# Refining a nanobody against a Streptomyces toxin domain, one mutation at a time

The target was a polymorphic toxin type 24 domain-containing protein from Streptomyces, possibly just one domain of it. Its site for the nanobody combined two loops with a stretch of β-strand.

Target sequence: MPWCGIDLSSATPHSGRFPNSAKPNEVLVRGKHDGSVTAYAVYDDQGLPIKRVDVDPDSKPHGGVPAPHVLETTRNVNPKTGQTFLTWKKMPRPARPDELPQ

Starting nanobody (VHH): QVQLVESGGGLVQAGASLRLSCAASGSTFSSNVEQMGWYRQAPGKQRELVAAINVRSGSTNYADSVKGRFTISRDRAKNMVYLQMNSLKPEDTAVYYCNFIRLGEDEIILSWGQGTQVTVSS

Predicted structure:
């Protein structure tokens, strides 16, 4: 598939820790000076994080899972209050080919 | 445990101004609030961002359709967020919801208000 991988050309450059909230539907990307992508974070239509993808295979393993890997959130809604509680899953998973840049 | 209550909505003529307020009850946790915002939903449309303010940086974010007309602000001493809406247009007619994004122990918590109706007649 010539279009395999995620197109990050419209993603917003970001340095340092990815924030706990961003603009609705935003994708933030972290890279090296040579322009290569090291990680990116995807936010939902309420500005809450969906996932972080650590792309660089030299990145530190997380939970024993080497990069490229994906840290994902889960969400629970309190039915009485309507509040949404978002937590990061403790175990990352390997990134899929369509989640890698290119 | 945090409840958000909007006020200040109503029926106005095009060109008028309104100020929406959102109060957080049952908490003084302004130190753990990450972001405050206003969303709106018109009949038959999806809820859309109107304005948001990051508590630590003070950075604001506005929908293009409201830039220059609407201003988000907050009261640092109280858990309150405001939306000043100037030069209102019929297109601004919607239910307006405030929300807070807060940080808990190992979680991010989004709270919504019940909404306040804004109706702008031509």
């Amino acid at each position: 598939m010539p279009w395999c991988g995620i197109d990050l050309s419209s993603a917003t450059p970001h340095s340092g820790r990815f924030p706990n909230s961003a603009k609705p539907n935003e994708v933030l990307v972290r890279g090296k000076h040579d322009g290569s992508v090291t990680a990116y974070a995807v936010y939902d239509d309420q500005g809450l994080p969906i996932k972080r993808v650590d792309v660089d295979p030299d990145s530190k393993p997380h939970g024993g899972v080497p990069a490229p890997h994906v840290l994902e959130t889960t969400r629970n809604v309190n039915p009485k209050t309507g509040q949404t509680f978002l937590t990061w899953k403790k175990m990352p998973r390997p990134a899929r080919p369509d989640e890698l840049p290119q | 445990q945090v409840q958000l209550v909007e006020s200040g909505g109503g029926l106005v003529q095009a060109g008028a101004s309104l100020r929406l307020s959102c109060a957080a009850s049952g908490s003084t946790f302004s130190s753990n609030v990450e972001q405050m915002g206003w969303y709106r939903q018109a009949p038959g449309k999806q809820r859309e961002l109107v304005a948001a303010i990051n508590v630590r940086s003070g950075s604001t974010n506005y929908a293009d359709s409201v830039k220059g007309r609407f201003t988000i602000s907050r009261d640092r001493a109280k858990n309150m967020v405001y939306l000043q809406m100037n030069s209102l247009k019929p297109e601004d007619t919607a239910v307006y919801y405030c929300n807070f994004i807060r940080l808990g122990e190992d979680e991010i918590i989004l709270s919504w208000g019940q909404g306040t109706q804004v109706t702008v007649s031509s």

On the target, one loop ran from Asn20 to Pro24, the other from Asp45 to Pro49, and the strand from Gly82 to Thr87. Residues are numbered sequentially along each chain, without an antibody numbering scheme. Every structure was predicted, and every verdict on binding was inferred from those models rather than measured.

Each mutant was made from, and compared with, the working design: the best nanobody so far, initially the starting one. Mutated residues always belong to the nanobody, whose three hypervariable loops are called CDR1, CDR2 and CDR3.

## 1. Isoleucine in place of Leu110

Leu110, in CDR3, rested against the target's Gln46 and Leu48, and its backbone hydrogen-bonded to that of target Thr84. Isoleucine here brought a large predicted loss and was discarded. The nanobody could no longer be placed reliably on the target. Isoleucine matches leucine in size but branches closer to the backbone, so shape probably mattered beside this strand pairing.

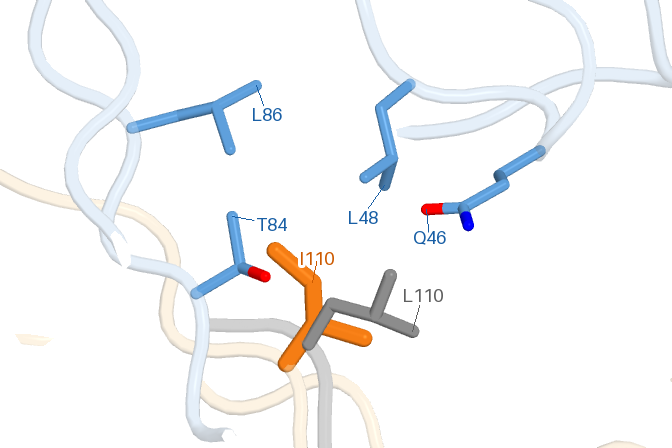
Isoleucine (orange) in place of Leu110 (gray), with target Gln46, Leu48, Thr84 and Leu86 (blue). Each close-up shows one of several predicted models, with close polar atoms joined by dashes; only those that persist from model to model count as bonds in the text.

## 2. Arginine in place of Gln35

Gln35, in CDR1, formed a hydrogen bond with target Ser21. The arginine mutant was predicted to bind better and became the working design. Arg35 bonded instead to the target backbone at Ala22 and Gln46. Its long side chain, tipped with hydrogen-bond donors, plausibly reached carbonyl oxygens that glutamine could not.

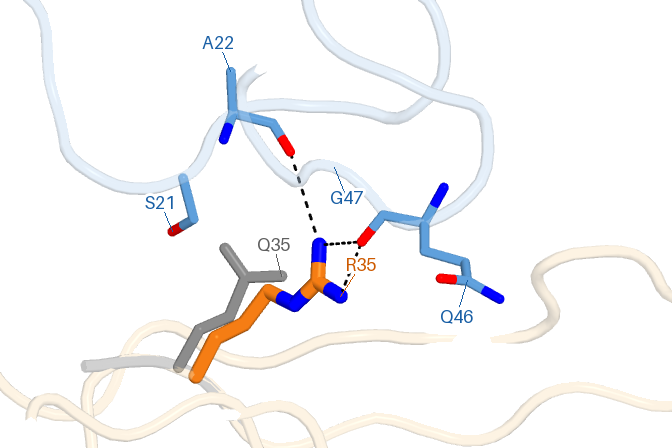
Arginine in place of Gln35, with target Ser21, Ala22, Gln46 and Gly47.

## 3. Aspartate in place of Glu34

Neighboring Glu34 only grazed the target's Asn20 and Ser21. With aspartate, predicted binding was weaker, so glutamate stayed. Asp34 made no lasting target contact, suggesting that the shorter acid fell short of the loop. Elsewhere, nanobody Tyr39 gained packing against target Gln46, while nanobody Ile108 traded target Asn20 for Leu48.

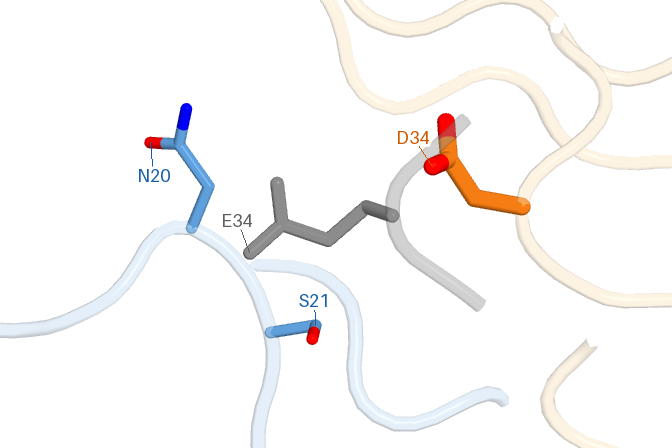
Aspartate in place of Glu34, with target Asn20 and Ser21.

## 4. Leucine in place of Glu34

This mutation put a hydrophobic side chain where glutamate had brushed target Asn20 and Ser21. The modelled interface deteriorated sharply, and the mutant was set aside. No dependable binding arrangement emerged. A likely explanation is that leucine offered no hydrogen-bonding partner to this polar patch.

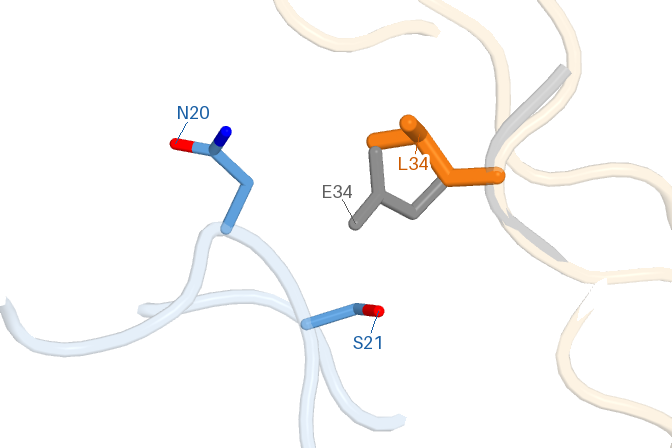
Leucine in place of Glu34, overlaid on the earlier design's pose, with target Asn20 and Ser21.

## 5. Glycine in place of Asp106

Asp106, in CDR3, lay in marginal contact with target Leu86 and Thr87. Glycine left predicted binding about the same and was not adopted. The faint contacts persisted, and nanobody Glu107 settled against target Phe85 and Thr87. The aspartate side chain apparently contributed little, and the added packing brought no clear benefit.

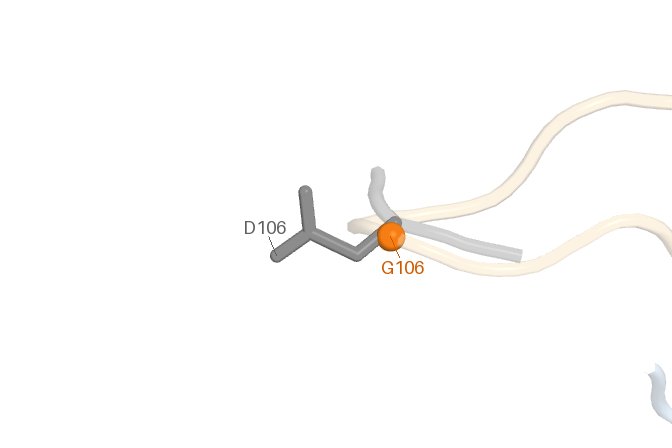
Glycine in place of Asp106, with no target residue near enough to show.

## 6. Phenylalanine in place of Arg102

Arg102, also in CDR3, just reached target Gln83. Exchanging it for phenylalanine gave a predicted gain, and the mutation joined Arg35 in the working design. Phe102 had no consistent contact with the target, so the contacts do not explain the result. An effect on the shape of CDR3 is one possibility.

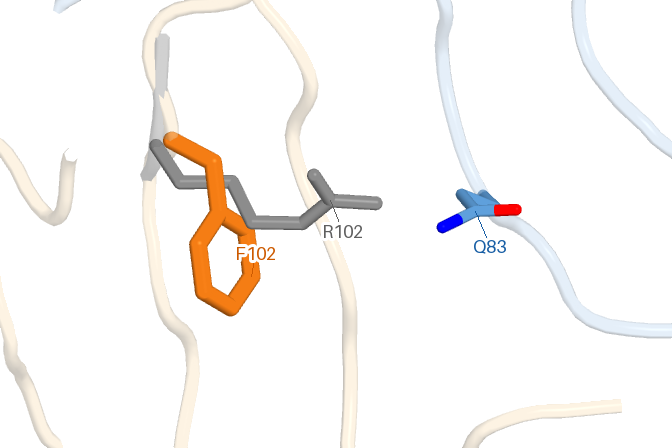
Phenylalanine in place of Arg102, with target Gln83.

## 7. Tryptophan in place of Asn54

Asn54, in CDR2, made only glancing contact with target Ser21. The modelled interface improved with tryptophan, which was carried forward alongside Arg35 and Phe102.

Trp54 hydrogen-bonded to target Ser21 and lay against Ala22 and Lys23 of the same loop. Nanobody Glu34 now also packed against target Ser21 and bonded to its backbone, although nanobody Tyr39 lost its bond to the backbone of target Gln46. Tryptophan probably suited the loop because it combines a broad packing surface with a hydrogen-bond donor.

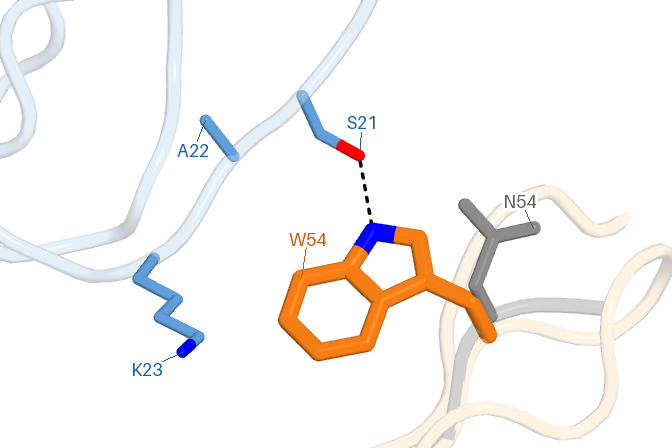
Tryptophan in place of Asn54, with target Ser21, Ala22 and Lys23.

## 8. Aspartate in place of Glu34, with Trp54 present

By now Glu34 packed against target Ser21 and bonded to both its side chain and its backbone. Shortening it to aspartate made little difference to predicted binding, and the working design kept glutamate. Asp34 retained a hydrogen bond to target Ser21, which may have been enough. The same mutation had caused a predicted loss before Phe102 and Trp54 arrived, showing how an outcome can depend on the surrounding sequence.

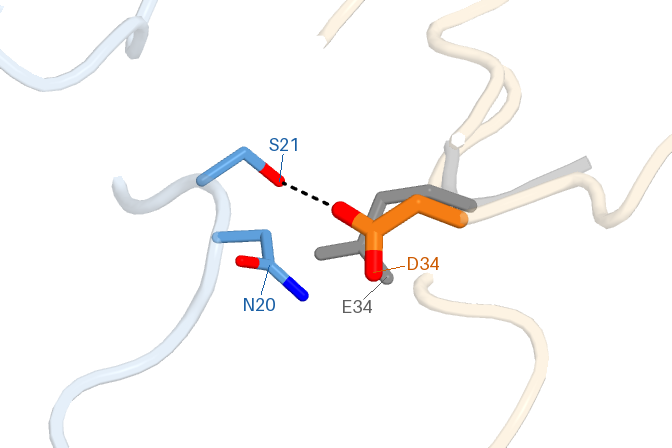
Aspartate in place of Glu34, with target Asn20 and Ser21.

## 9. Glycine in place of Glu105

Glu105, in CDR3, had no regular partner on the target. The glycine mutant was expected to bind about equally well and was not kept. Gly105 likewise stayed out of contact. As in the Asp106 mutant, nanobody Glu107 picked up packing against target Phe85 and Thr87, again without evident benefit.

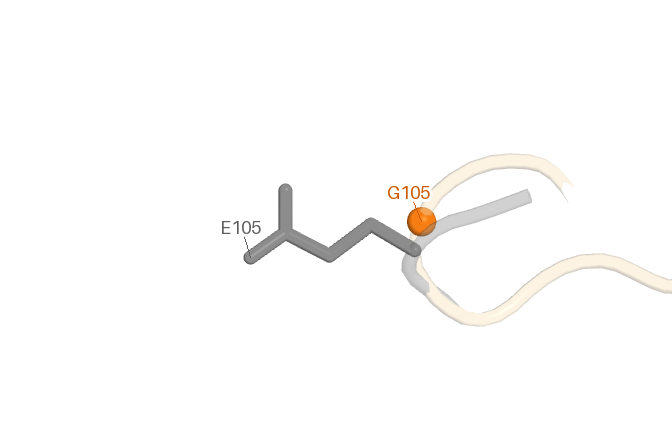
Glycine in place of Glu105, with no target residue close enough to draw.

## 10. Glutamate in place of Arg56

This mutation reversed the charge of a CDR2 residue that lacked any stable target contact. Predicted binding was essentially unchanged, and arginine remained. Glu56 did not engage the target either, which suggests that charge mattered little here.

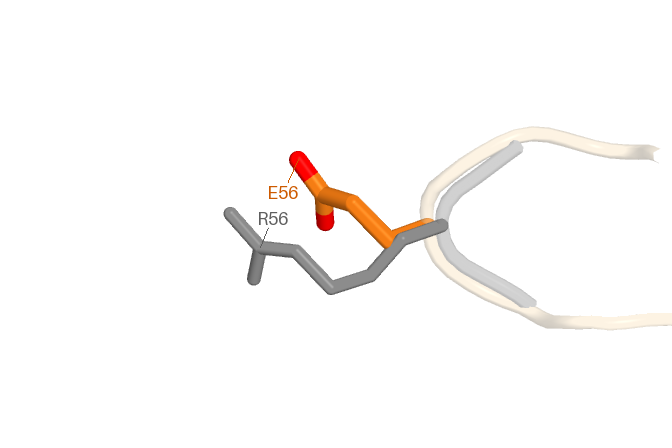
Glutamate in place of Arg56, with no target residue near enough to appear.

## 11. Glycine in place of Ser30

Ser30, in CDR1, held no persistent contact with the target. Neither a predicted gain nor a loss followed from glycine, so the working design stood. Gly30 also found no partner, and the serine hydroxyl was probably dispensable.

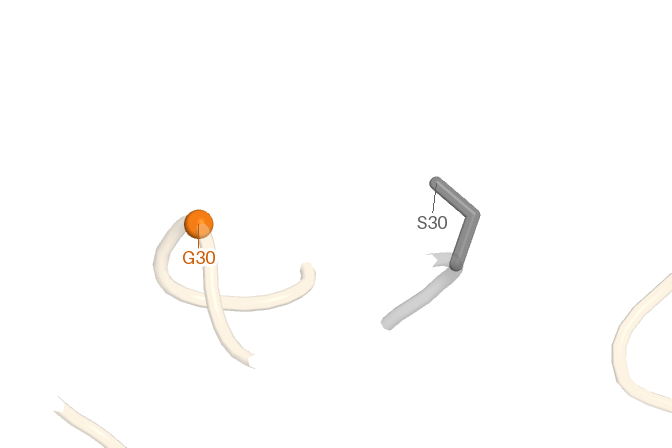
Glycine in place of Ser30, with the old nanobody overlaid on the new pose and no target residue close enough to show.

## 12. Leucine in place of Thr28

Thr28 was another CDR1 residue outside the regular contacts. The leucine mutant was predicted to bind much as before and was not taken forward. Leu28 remained off the interface, where its extra hydrophobic surface presumably had nothing on the target to cover.

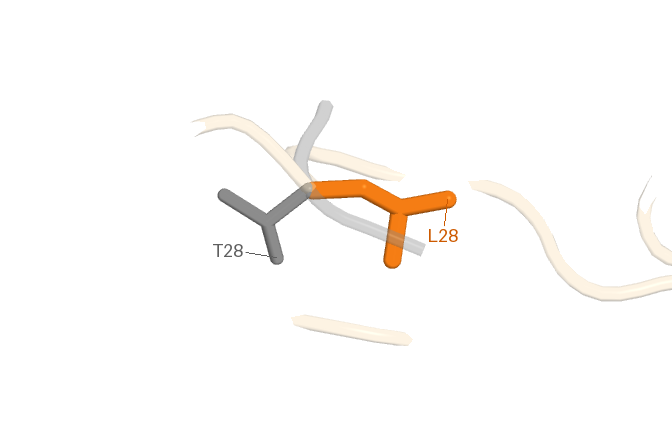
Leucine in place of Thr28, with no target residue within drawing range.

## 13. Histidine in place of Trp54

Trp54 bonded to target Ser21 and covered target Ala22 and Lys23. With the smaller histidine ring, the nanobody was expected to be a weaker binder, and tryptophan stayed. His54 merely skimmed target Ser21. Nanobody Glu34 lost its bond to that residue's backbone, and nanobody Ile108 lost its packing against target Leu86. A hydrogen-bonding ring alone seemed insufficient without tryptophan's reach and area.

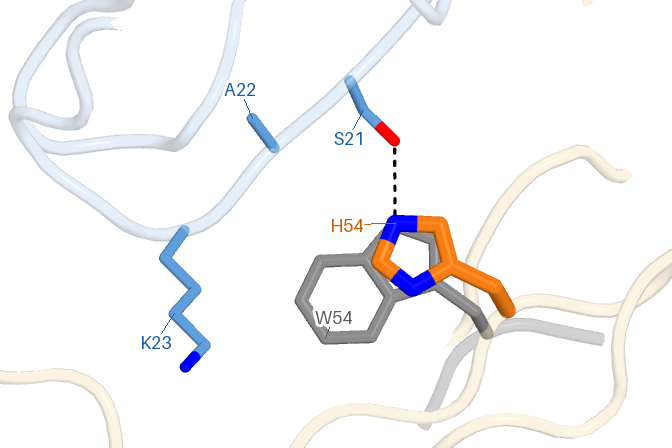
Histidine in place of Trp54, with target Ser21, Ala22 and Lys23.

## 14. Proline in place of Ile109

Ile109 leaned on target Gln83 and Phe85, between the CDR3 residues that paired with the target strand. The proline mutant was predicted to bind worse and was dropped.

Pro109 kept only the contact with target Phe85. Nanobody Leu103 came away from target Asn20, and nanobody Leu110 from target Gln46. Nanobody Glu34 gave up packing against target Ser21 while gaining contacts with target Pro19 and Asn20. Proline's constrained backbone fits strands poorly and may have shifted the whole segment.

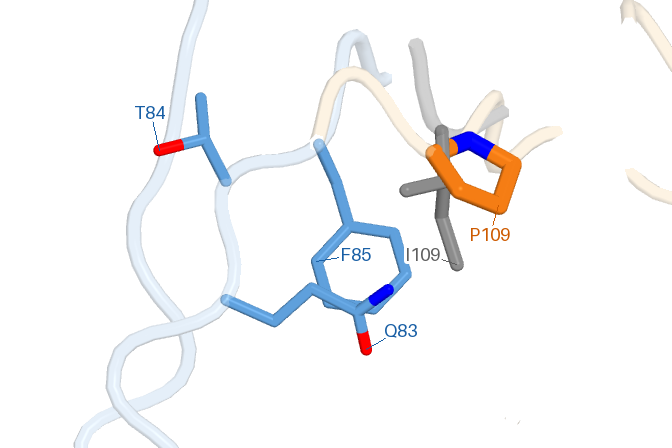
Proline in place of Ile109, with target Gln83, Thr84 and Phe85.

## 15. Isoleucine in place of Arg35

In the working design, Arg35 hydrogen-bonded to the backbone of target Gln46. Predicted binding was far weaker with isoleucine, so arginine was retained. The mutant's placement was too uncertain to assign contacts. A short, nonpolar side chain cannot donate that hydrogen bond, which probably accounts for part of the loss.

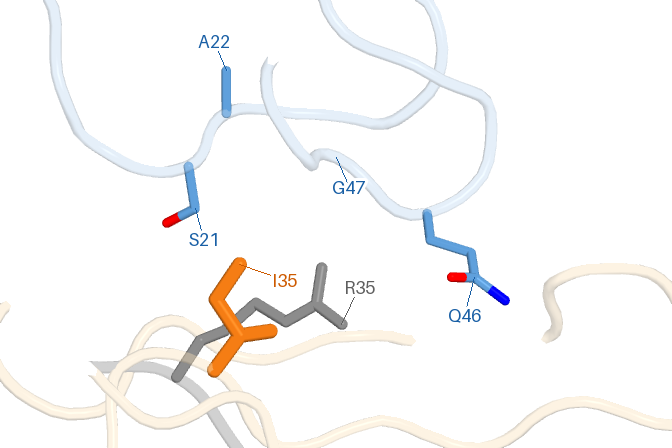
Isoleucine in place of Arg35, with target Ser21, Ala22, Gln46 and Gly47.

## 16. Glutamate in place of Trp54

Here an acid replaced the ring that lay along target Ser21, Ala22 and Lys23. The result was a predicted loss, and the working design kept Trp54. Glu54 formed no durable contact, despite the positive charge of target Lys23. Nanobody Glu34 lost its hold on target Ser21, although nanobody Tyr39 regained its bond to the backbone of target Gln46. Broad packing apparently served this position better than a possible charge pair.

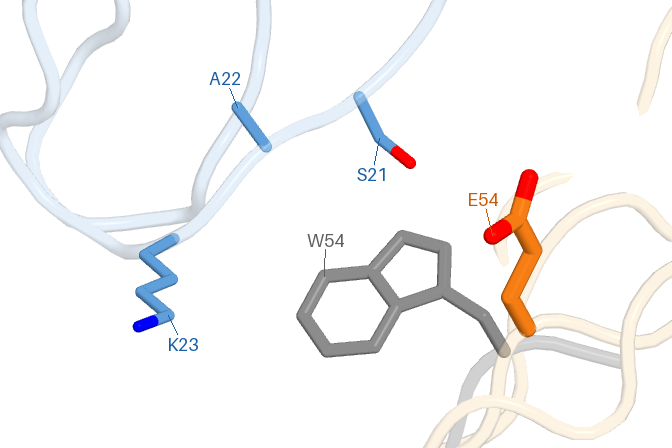
Glutamate in place of Trp54, with target Ser21, Ala22 and Lys23.

## 17. Alanine in place of Glu34

Alanine trimmed away the side chain with which Glu34 packed against and bonded to target Ser21. This mutant was expected to be a much weaker binder and was rejected. Ala34 had no sustained target contact. Together with the leucine and aspartate results, this suggests that the position needed a polar group able to reach the loop.

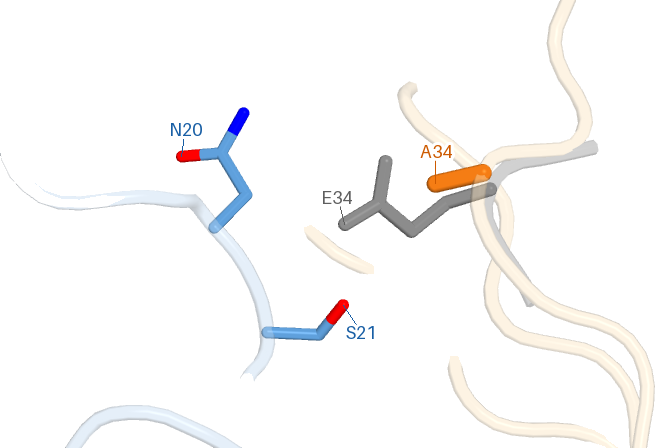
Alanine in place of Glu34, with target Asn20 and Ser21.

## The final design and what the target favors

The best design overall was mutant 7, carrying arginine in place of Gln35, tryptophan in place of Asn54 and phenylalanine in place of Arg102. It was predicted to bind far better than the starting nanobody, and its interface was modelled with confidence.

Final sequence: QVQLVESGGGLVQAGASLRLSCAASGSTFSSNVERMGWYRQAPGKQRELVAAIWVRSGSTNYADSVKGRFTISRDRAKNMVYLQMNSLKPEDTAVYYCNFIFLGEDEIILSWGQGTQVTVSS

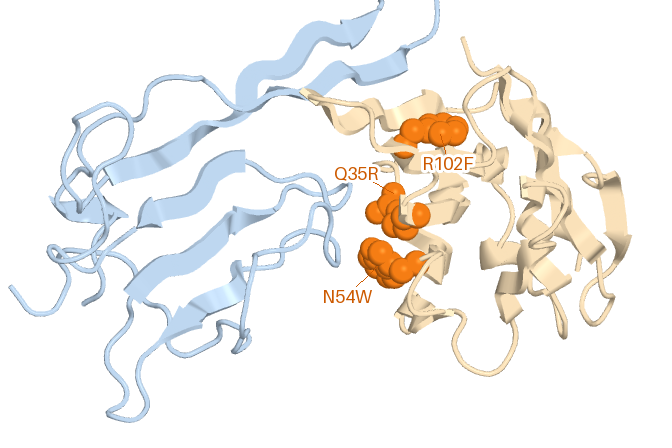
The whole final complex, with the target in pale blue, the nanobody in pale orange and the side chains that differ from the start as orange spheres.

The predictions favored a hydrophobic CDR3 segment paired with the target strand. Nanobody Ile108 and Leu110 bonded backbone to backbone with target Leu86 and Thr84, while nanobody Ile109 covered target Gln83 and Phe85. Nanobody Ile101 and Leu103 added packing against target Leu48 and Asn20, respectively.

At the target's loops, the models preferred a long hydrogen-bond donor at nanobody position 35 for the backbone of target Gln46. They also favored a large aromatic ring at position 54, lying along target Ser21 to Lys23, and an acid at position 34 for target Ser21, with glutamate the more dependable choice. Phenylalanine was preferred to arginine at position 102, for reasons the contacts left open.

The mutations tried at nanobody positions 28, 30, 56, 105 and 106 made little predicted difference. The predictions argued against histidine or glutamate at 54 and proline at 109, and most strongly against isoleucine at 110 and nonpolar side chains at 34 or 35.